Biochemist: The target is threonyl-tRNA synthetase from Methanofollis, possibly just one domain of it: MERDDTRKEGLIVLGCPEAPAQVSLAVHLAHGLRRSGYVPVVTGNPSARHLLAMADPEHHYIGEMLDLDRCIEDIAAGEHDYALTFVLVHRESGVSYAGTLSVVSTGRVIAVVFGKEAEVLASLIDFECEKVVAQVVHNPMPLKKAIDRVMKWDV

The starting design is a 92-residue minibinder: MSRGEFQHQLRFRFRVLSKLIAQLRRQLQRVRRSGSPSAPAEMRRLVRIHRRKVEKQIDFLSRLARRNGAPDAEIRRFQREYRRRFEETANS

Here is the predicted structure of the unmutated complex.
């Protein structure tokens, strides 16, 4: 992969902070992005960002964390562009953010839908948006494997 | 969705709509200042692209508002306001 000063950024949008598998998924996504030549950027509400920061106290995987609404507003304003965006969807608000990002982003947007209600949430994604869906609550491995397959990170 | 989450989502999407419209204004000004012979066609393309984004965003906001019990009159009012602001920008 060619390296230069204009490396592409990959965005990870955190969902509800109470989702048990979310931190592990976010770290997995950040790792996969780095190995694929992206600079990972994380956004989410303050509680979700704080929990992730606590799980990565030395910042080995997660560098920059942005306020969620400000991040999306900057994309809508054309002030930032992300070549790849993962939206972690555990509640209906995540569906709403995926819907907005699928419209305003110029890059690839993937909704990563999980939790007990994953199938219901996926059905609420009634707009054009790439999805990866797994009914996982605590064990993130089935979802990690599904992501790796879609992204071709498992070879 | 909770009442607090709904009000947050509503305000957020108004800000998104405002940012999309402001982006169009800046891009039209940039293209117009270029003096390029292709500027009129590029301006039409930018308007077309941004209209699609604004209309999709209005649609998302309208559906969110309906699911959370907003009156149809309120929904029509913001649709008219943001469509009007878009058209003012597109014709500027």
């Amino acid at each position: 992969m060619e390296r230069d000063d204009t490396r592409k950024e990959g965005l990870i949008v955190l969902g509800c902070p109470e989702a048990p598998a979310q931190v592990s998924l976010a770290v997995h996504l950040a790792h996969g992005l780095r190995r694929s030549g992206y600079v990972p950027v994380v956004t989410g509400n303050p509680s979700a960002r704080h929990l992730l920061a606590m799980a990565d106290p030395e910042h080995h995987y997660i560098g920059e964390m942005l306020d969620l609404d400000r991040c999306i507003e900057d994309i809508a304003a054309g002030e930032h562009d992300y070549a790849l965006t993962f939206v972690l969807v555990h509640r209906e608000s995540g569906v709403s953010y995926a819907g907005t990002l699928s419209v305003v982003s110029t890059g690839r947007v993937i909704a990563v839908v999980f939790g007990k209600e994953a199938e219901v949430l996926a059905s609420l994604i009634d707009f054009e948006c790439e999805k990866v869906v797994a009914q996982v609550v605590h064990n993130p491995m089935p979802l990690k494997k599904a992501i790796d397959r879609v992204m071709k990170w498992d070879v | 969705m909770s009442r607090g989450e709904f009000q947050h989502q509503l305000r957020f999407r108004f800000r998104v709509l405002s940012k999309l419209i402001a982006q169009l204004r800046r891009q039209l000004q940039r293209v117009r200042r270029s003096g390029s012979p292709s500027a009129p066609a590029e301006m039409r393309r930018l308007v077309r692209i941004h209209r699609r984004k604004v209309e999709k965003q209005i649609d998302f906001l309208s559906r969110l508002a309906r699911r959370n019990g907003a009156p149809d009159a309120e929904i029509r009012r913001f649709q008219r306001e943001y469509r009007r602001r878009f058209e003012e920008t597109a014709n500027s």

Where do they meet?

Structural biologist: All structures and outcomes here are computed estimates, not measurements. Two binder helices cover a mostly helical site. The first runs past the target's acidic Asp69 and Glu73 to Ala76 and Ala77, also touching Ser96, Tyr97 and Thr100. The second crosses target Gly99, Thr100 and Val103, reaching Glu92 and Asp126.

Biochemist: With the start as the running best, how would you categorise binder Arg15 to Tyr?

Structural biologist: Strongly affinity-reducing, by prediction. Arg15, on the first helix, forms salt bridges with target Asp69 and Glu73. The variant cannot be placed reliably, plausibly because tyrosine offers those acids no positive charge.

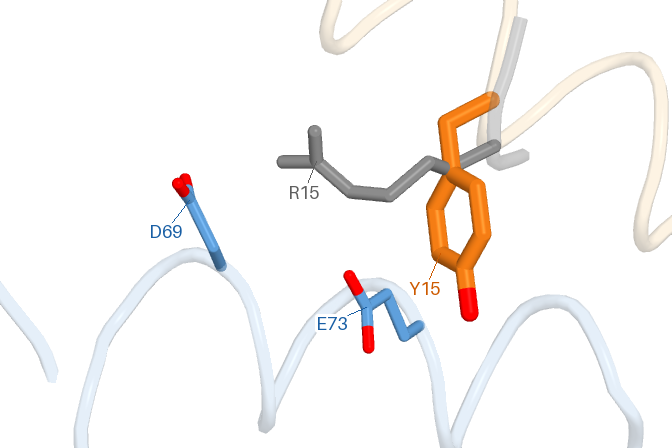
Arg15 to Tyr beside target Asp69 and Glu73, with the old side chain gray, the new orange and target residues blue. The close-ups each come from a single predicted structure, whose polar contacts are dashed; only those that persist from model to model count as bonds in the text.

Biochemist: Does the Arg26 to Tyr variant hold on more tightly?

Structural biologist: Seemingly not; its predicted grip loosens greatly. Further along that helix, Arg26 hydrogen-bonds to the backbone of target Ala77, while tyrosine finds no lasting contact. A flexible donor probably suits this helix end better.

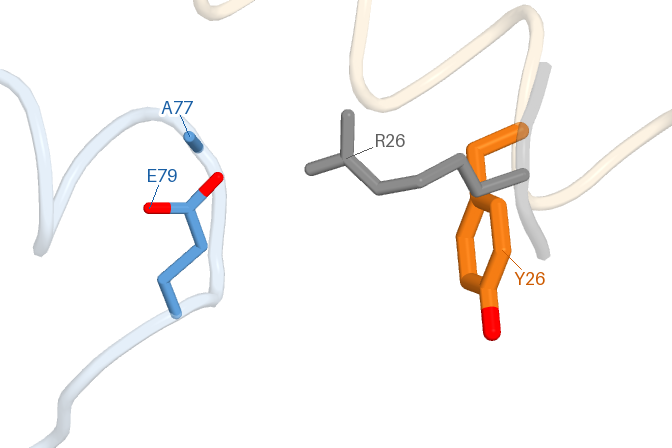
Arg26 to Tyr near target Ala77 and Glu79.

Biochemist: Is Lys19 to Glu with Lys53 to Ile favourable?

Structural biologist: No, it is predicted to be very unfavourable. Lys19 lies against target Glu73, Ala76 and Ala77, and Lys53, on the second helix, against Val103. The binder now sits differently, with Glu19 at target Val103 and Ile53 at Ala76. Repulsion from Glu73 could contribute, but neither edit is isolated.

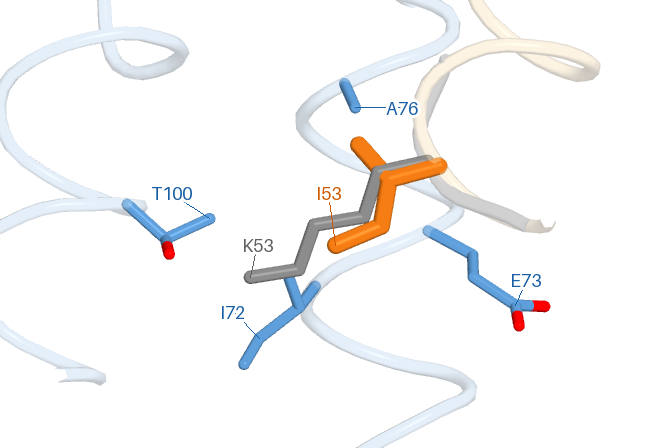
Lys53 to Ile near target Ile72, Glu73, Ala76 and Thr100, with the old binder laid onto the new pose.

Biochemist: Is Lys19 to His with Lys53 to Leu expected to enhance or reduce affinity?

Structural biologist: It is expected to reduce it sharply. Both lysines give way to shorter, largely uncharged side chains, but the variant's placement is too uncertain to say what replaces their contacts.

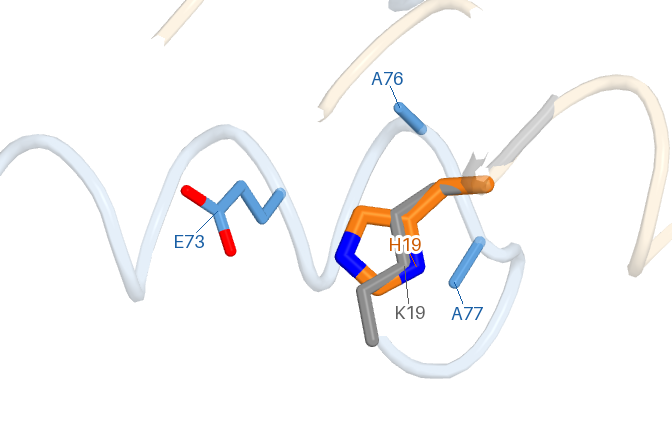
Lys19 to His near target Glu73, Ala76 and Ala77, with the variant laid onto the earlier pose.

Biochemist: What happens to affinity with Leu20 to Phe and Gln23 to Arg?

Structural biologist: Predicted affinity holds steady. On the first helix, position 20 trades target Ala76 for Val103 and keeps Val104. Arg23 retains glutamine's contacts with target Ala77 and Gly78 and adds hydrogen bonds to the backbones of Ile75, Ala76 and Val104. These extra contacts bring no clear gain, so the start stays.

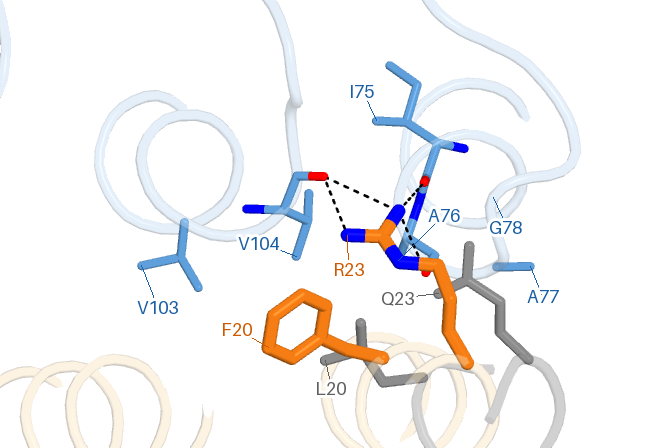
Leu20 to Phe and Gln23 to Arg among target Ile75, Ala76, Ala77, Gly78, Val103 and Val104.

Biochemist: Does Glu5 to Arg with Phe12 to Leu impair binding?

Structural biologist: No; modelled binding is left intact. Early in the first helix, Glu5 only grazes target Ser93, and arginine finds no stable partner. Leu12 keeps phenylalanine's contacts with target Asp69 and Tyr97 but loses Ile72, suggesting the ring is dispensable.

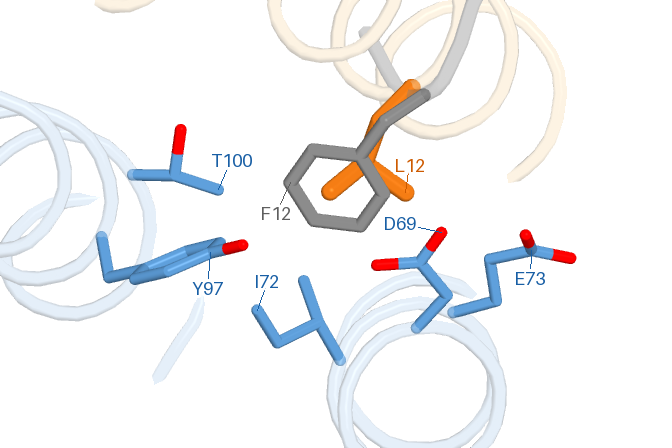
Phe12 to Leu near target Asp69, Ile72 and Tyr97.

Biochemist: Which category fits Gln23 to Ala with Lys53 to Ser?

Structural biologist: Strongly affinity-reducing, as computed. Gln23 rests against target Ala77 and Gly78, and Lys53 against Val103, whereas their small replacements hardly reach the surface. Lost packing at either position could be responsible.

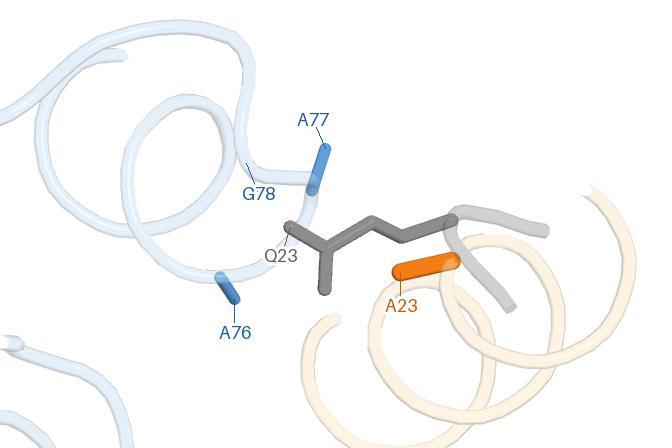
Gln23 to Ala beside target Ala76, Ala77 and Gly78.

Biochemist: Does Val16 to Tyr tighten the hold?

Structural biologist: Seemingly not; the predicted hold is far looser. Val16 sits midway along the first helix against target Thr100, and the variant has no dependable binding arrangement. There is probably too little room for tyrosine.

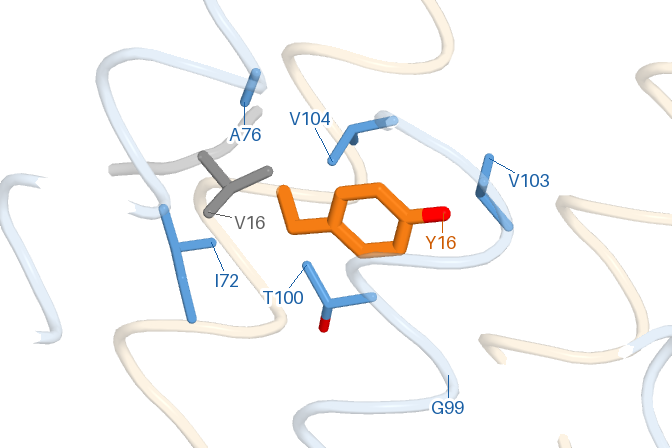
Val16 to Tyr among target Ile72, Ala76, Thr100 and Val104.

Biochemist: Is Lys19 to Gly a favourable change?

Structural biologist: No, unfavourable in the prediction. Glycine loses target Glu73 and only brushes Ala76 and Ala77. Lysine likely supplies both packing and positive charge near the acid, and glycine can also destabilise a helix.

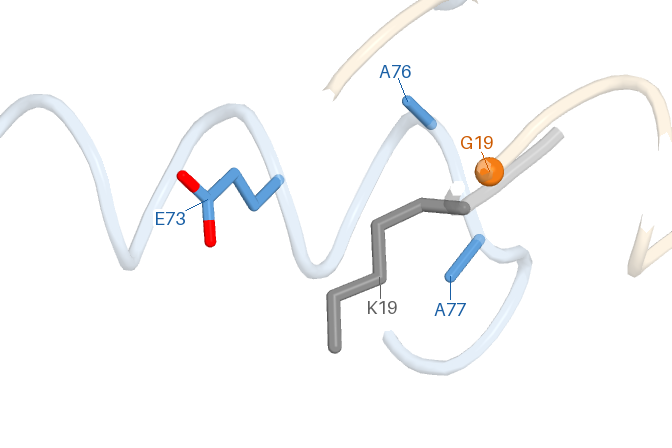
Lys19 to Gly beside target Glu73, Ala76 and Ala77.

Biochemist: Should Lys19 to Met with Phe60 to Trp enhance or reduce affinity?

Structural biologist: A large reduction is expected. Met19 keeps target Glu73 and Ala76 but loses Ala77. On the second helix, Phe60 touches target Gly99 and Phe127, while tryptophan meets Val95, Ser96 and Phe127. Lost charge or added bulk might be to blame.

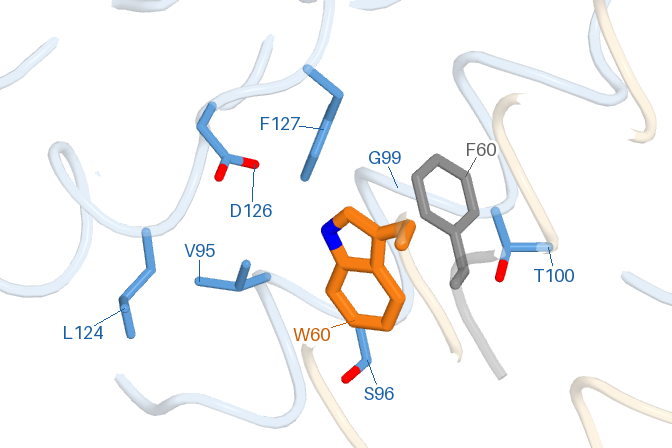
Phe60 to Trp near target Val95, Ser96, Gly99 and Phe127.

Biochemist: What does Gln23 to Ile do to affinity?

Structural biologist: Predicted affinity falls steeply. Isoleucine keeps target Ala77 but loses Gly78. A branched hydrocarbon may be a poor match for the polar backbone where the target's helix becomes a loop.

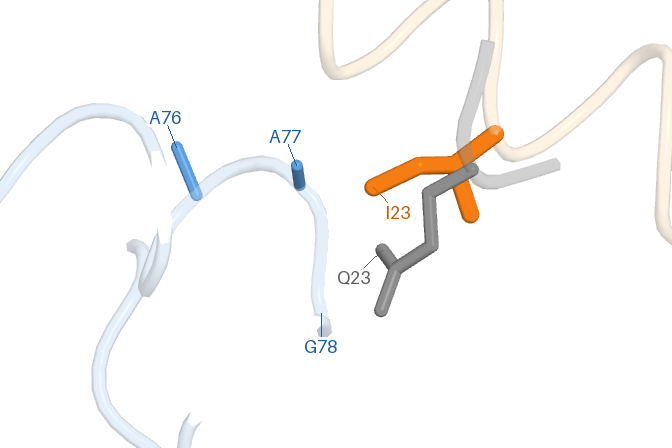
Gln23 to Ile beside target Ala76, Ala77 and Gly78.

Biochemist: Does Phe12 to Val impair binding?

Structural biologist: No; computed binding is about the same. Valine keeps target Asp69 and loses Ile72 and Tyr97, but binder Arg13 now touches Tyr97 and binder Val16 reaches Ala76, perhaps compensating. The start remains the running best.

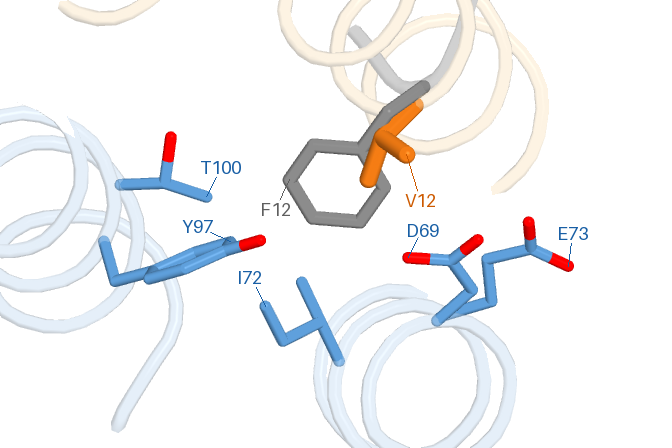
Phe12 to Val near target Asp69, Ile72 and Tyr97.

Biochemist: How would you class a round combining Lys53 to Ile and Phe60 to Ser?

Structural biologist: Strongly affinity-reducing, by prediction. The original pair covers target Val103, Gly99 and Phe127, and the variant has no trustworthy placement. The second helix may lose support, though the edits cannot be separated.

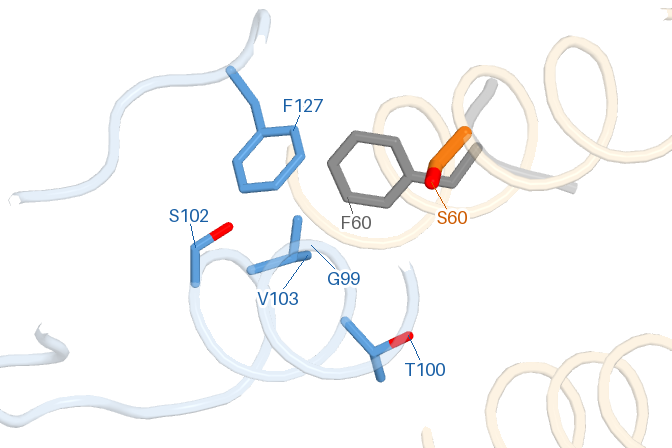
Phe60 to Ser near target Gly99, Val103 and Phe127.

Biochemist: Does the Gln23 to Asn variant grip more tightly?

Structural biologist: Seemingly yes; predicted binding improves, making it the running best. Asparagine keeps target Ala77 and loses Gly78, just as isoleucine does, so those contacts don't explain the gain. Its short polar amide may suit the helix end.

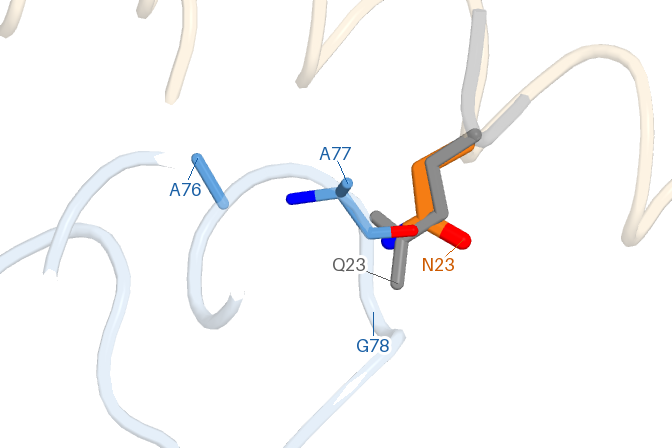
Gln23 to Asn beside target Ala76, Ala77 and Gly78.

Biochemist: With Asn23 carried forward, is Arg13 to Ile favourable?

Structural biologist: Yes, highly favourable as modelled, and it joins the running best. Arg13 hydrogen-bonds to target Thr100 and the Ser96 backbone, whereas isoleucine scarcely touches either. Elsewhere, binder Met1 and His8 gain hydrogen bonds to target Glu92 and Tyr97 respectively, and binder Gln9 settles against Ser96. Removing a long, charged side chain may let the first helix seat better.

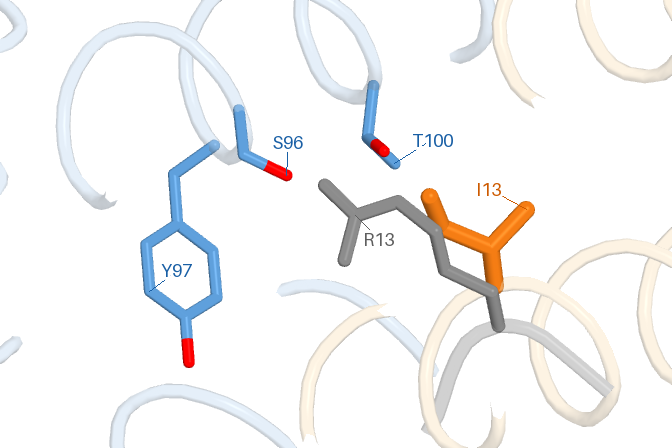
Arg13 to Ile near target Ser96, Tyr97 and Thr100.

Biochemist: Is Leu20 to His expected to be enhancing or reducing?

Structural biologist: Expected to be reducing, so leucine stays. It nestles against target Ala76 and Val104, while histidine merely skims Ala76. This nonpolar patch seems to prefer a hydrophobic partner.

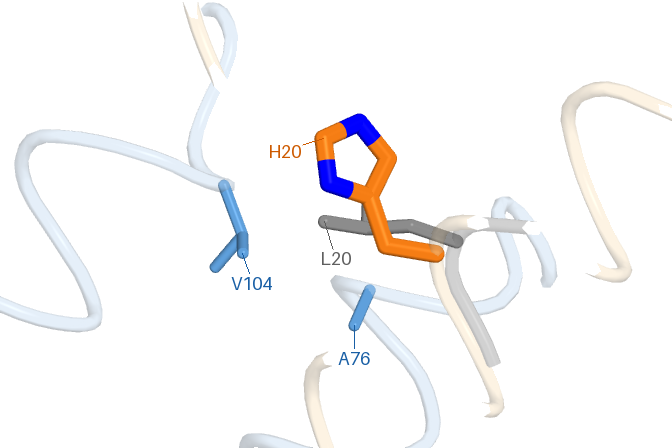
Leu20 to His beside target Ala76 and Val104.

Biochemist: What happens with Gln57 to Met and Phe60 to His?

Structural biologist: Predicted affinity rises, and both edits are kept. On the second helix, Met57 gives up glutamine's hydrogen bond to target Thr100, still touches that residue and adds Val103. His60 keeps target Ser96 and Gly99 and loses Phe127, but hydrogen-bonds to Thr100 and the Ser96 backbone. The positions may be exchanging polar and packing roles, so neither earns the credit alone.

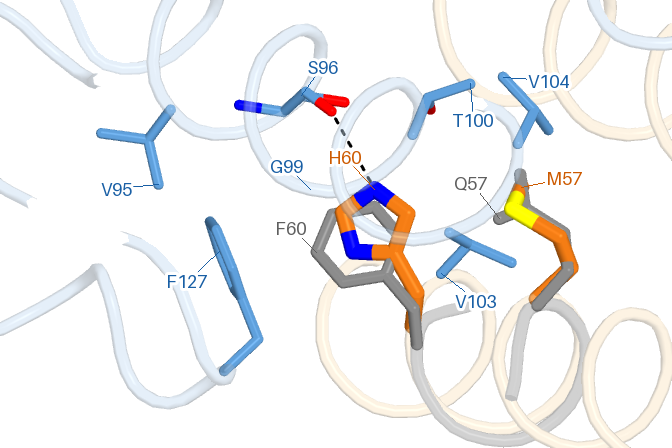
Gln57 to Met and Phe60 to His among target Ser96, Gly99, Thr100, Val103 and Phe127.

Biochemist: Does Arg63 to Lys impair binding?

Structural biologist: No; predicted binding is preserved, and the running best is unchanged. Either residue forms a salt bridge from the second helix to target Asp126, so positive charge seems sufficient, although binder His60 loses its bond to Thr100.

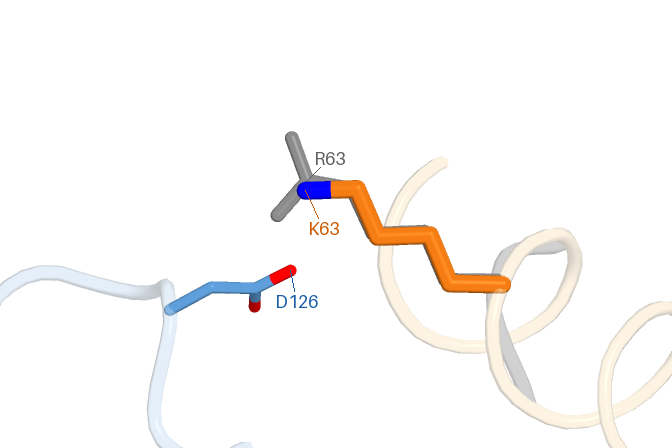
Arg63 to Lys beside target Asp126.

Biochemist: Which design is best overall?

Structural biologist: The one carrying Arg13 to Ile, Gln23 to Asn, Gln57 to Met and Phe60 to His. Its interface is confidently modelled, and it is predicted to bind far better than the start: MSRGEFQHQLRFIFRVLSKLIANLRRQLQRVRRSGSPSAPAEMRRLVRIHRRKVEKMIDHLSRLARRNGAPDAEIRRFQREYRRRFEETANS

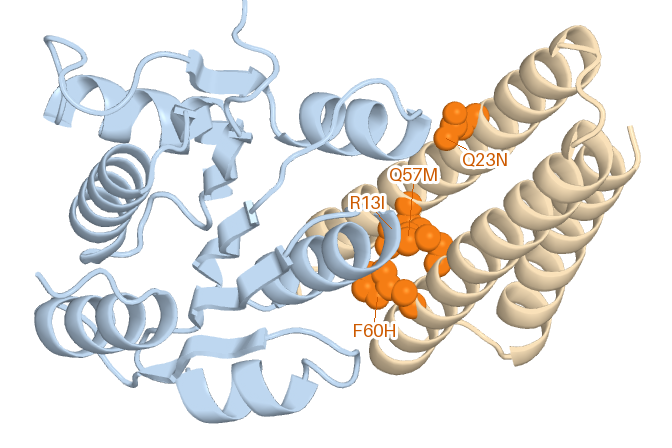
The whole final complex, with the target pale blue, the binder pale orange and side chains that differ from the start as orange spheres.

Biochemist: What does this target want from a binder?

Structural biologist: The predictions favour positive charges facing its acids: binder Arg15 and Lys19 at the target's Asp69 and Glu73 patch, and arginine or lysine at 63 for target Asp126. They favour compact Val16 against target Thr100, a hydrophobic residue at 20 against Val104, and polar Asn23 and Arg26 around target Ala77. Isoleucine is much preferred to arginine at 13, while 12 tolerates smaller hydrophobic residues. On the second helix, they favour Met57 and His60 together over target Ser96, Thr100 and Val103. Keeping binder Lys53 looks prudent, though it is never edited alone. They argue against tyrosine at 15, 16 or 26, removing the charge at 19, histidine at 20 and isoleucine at 23.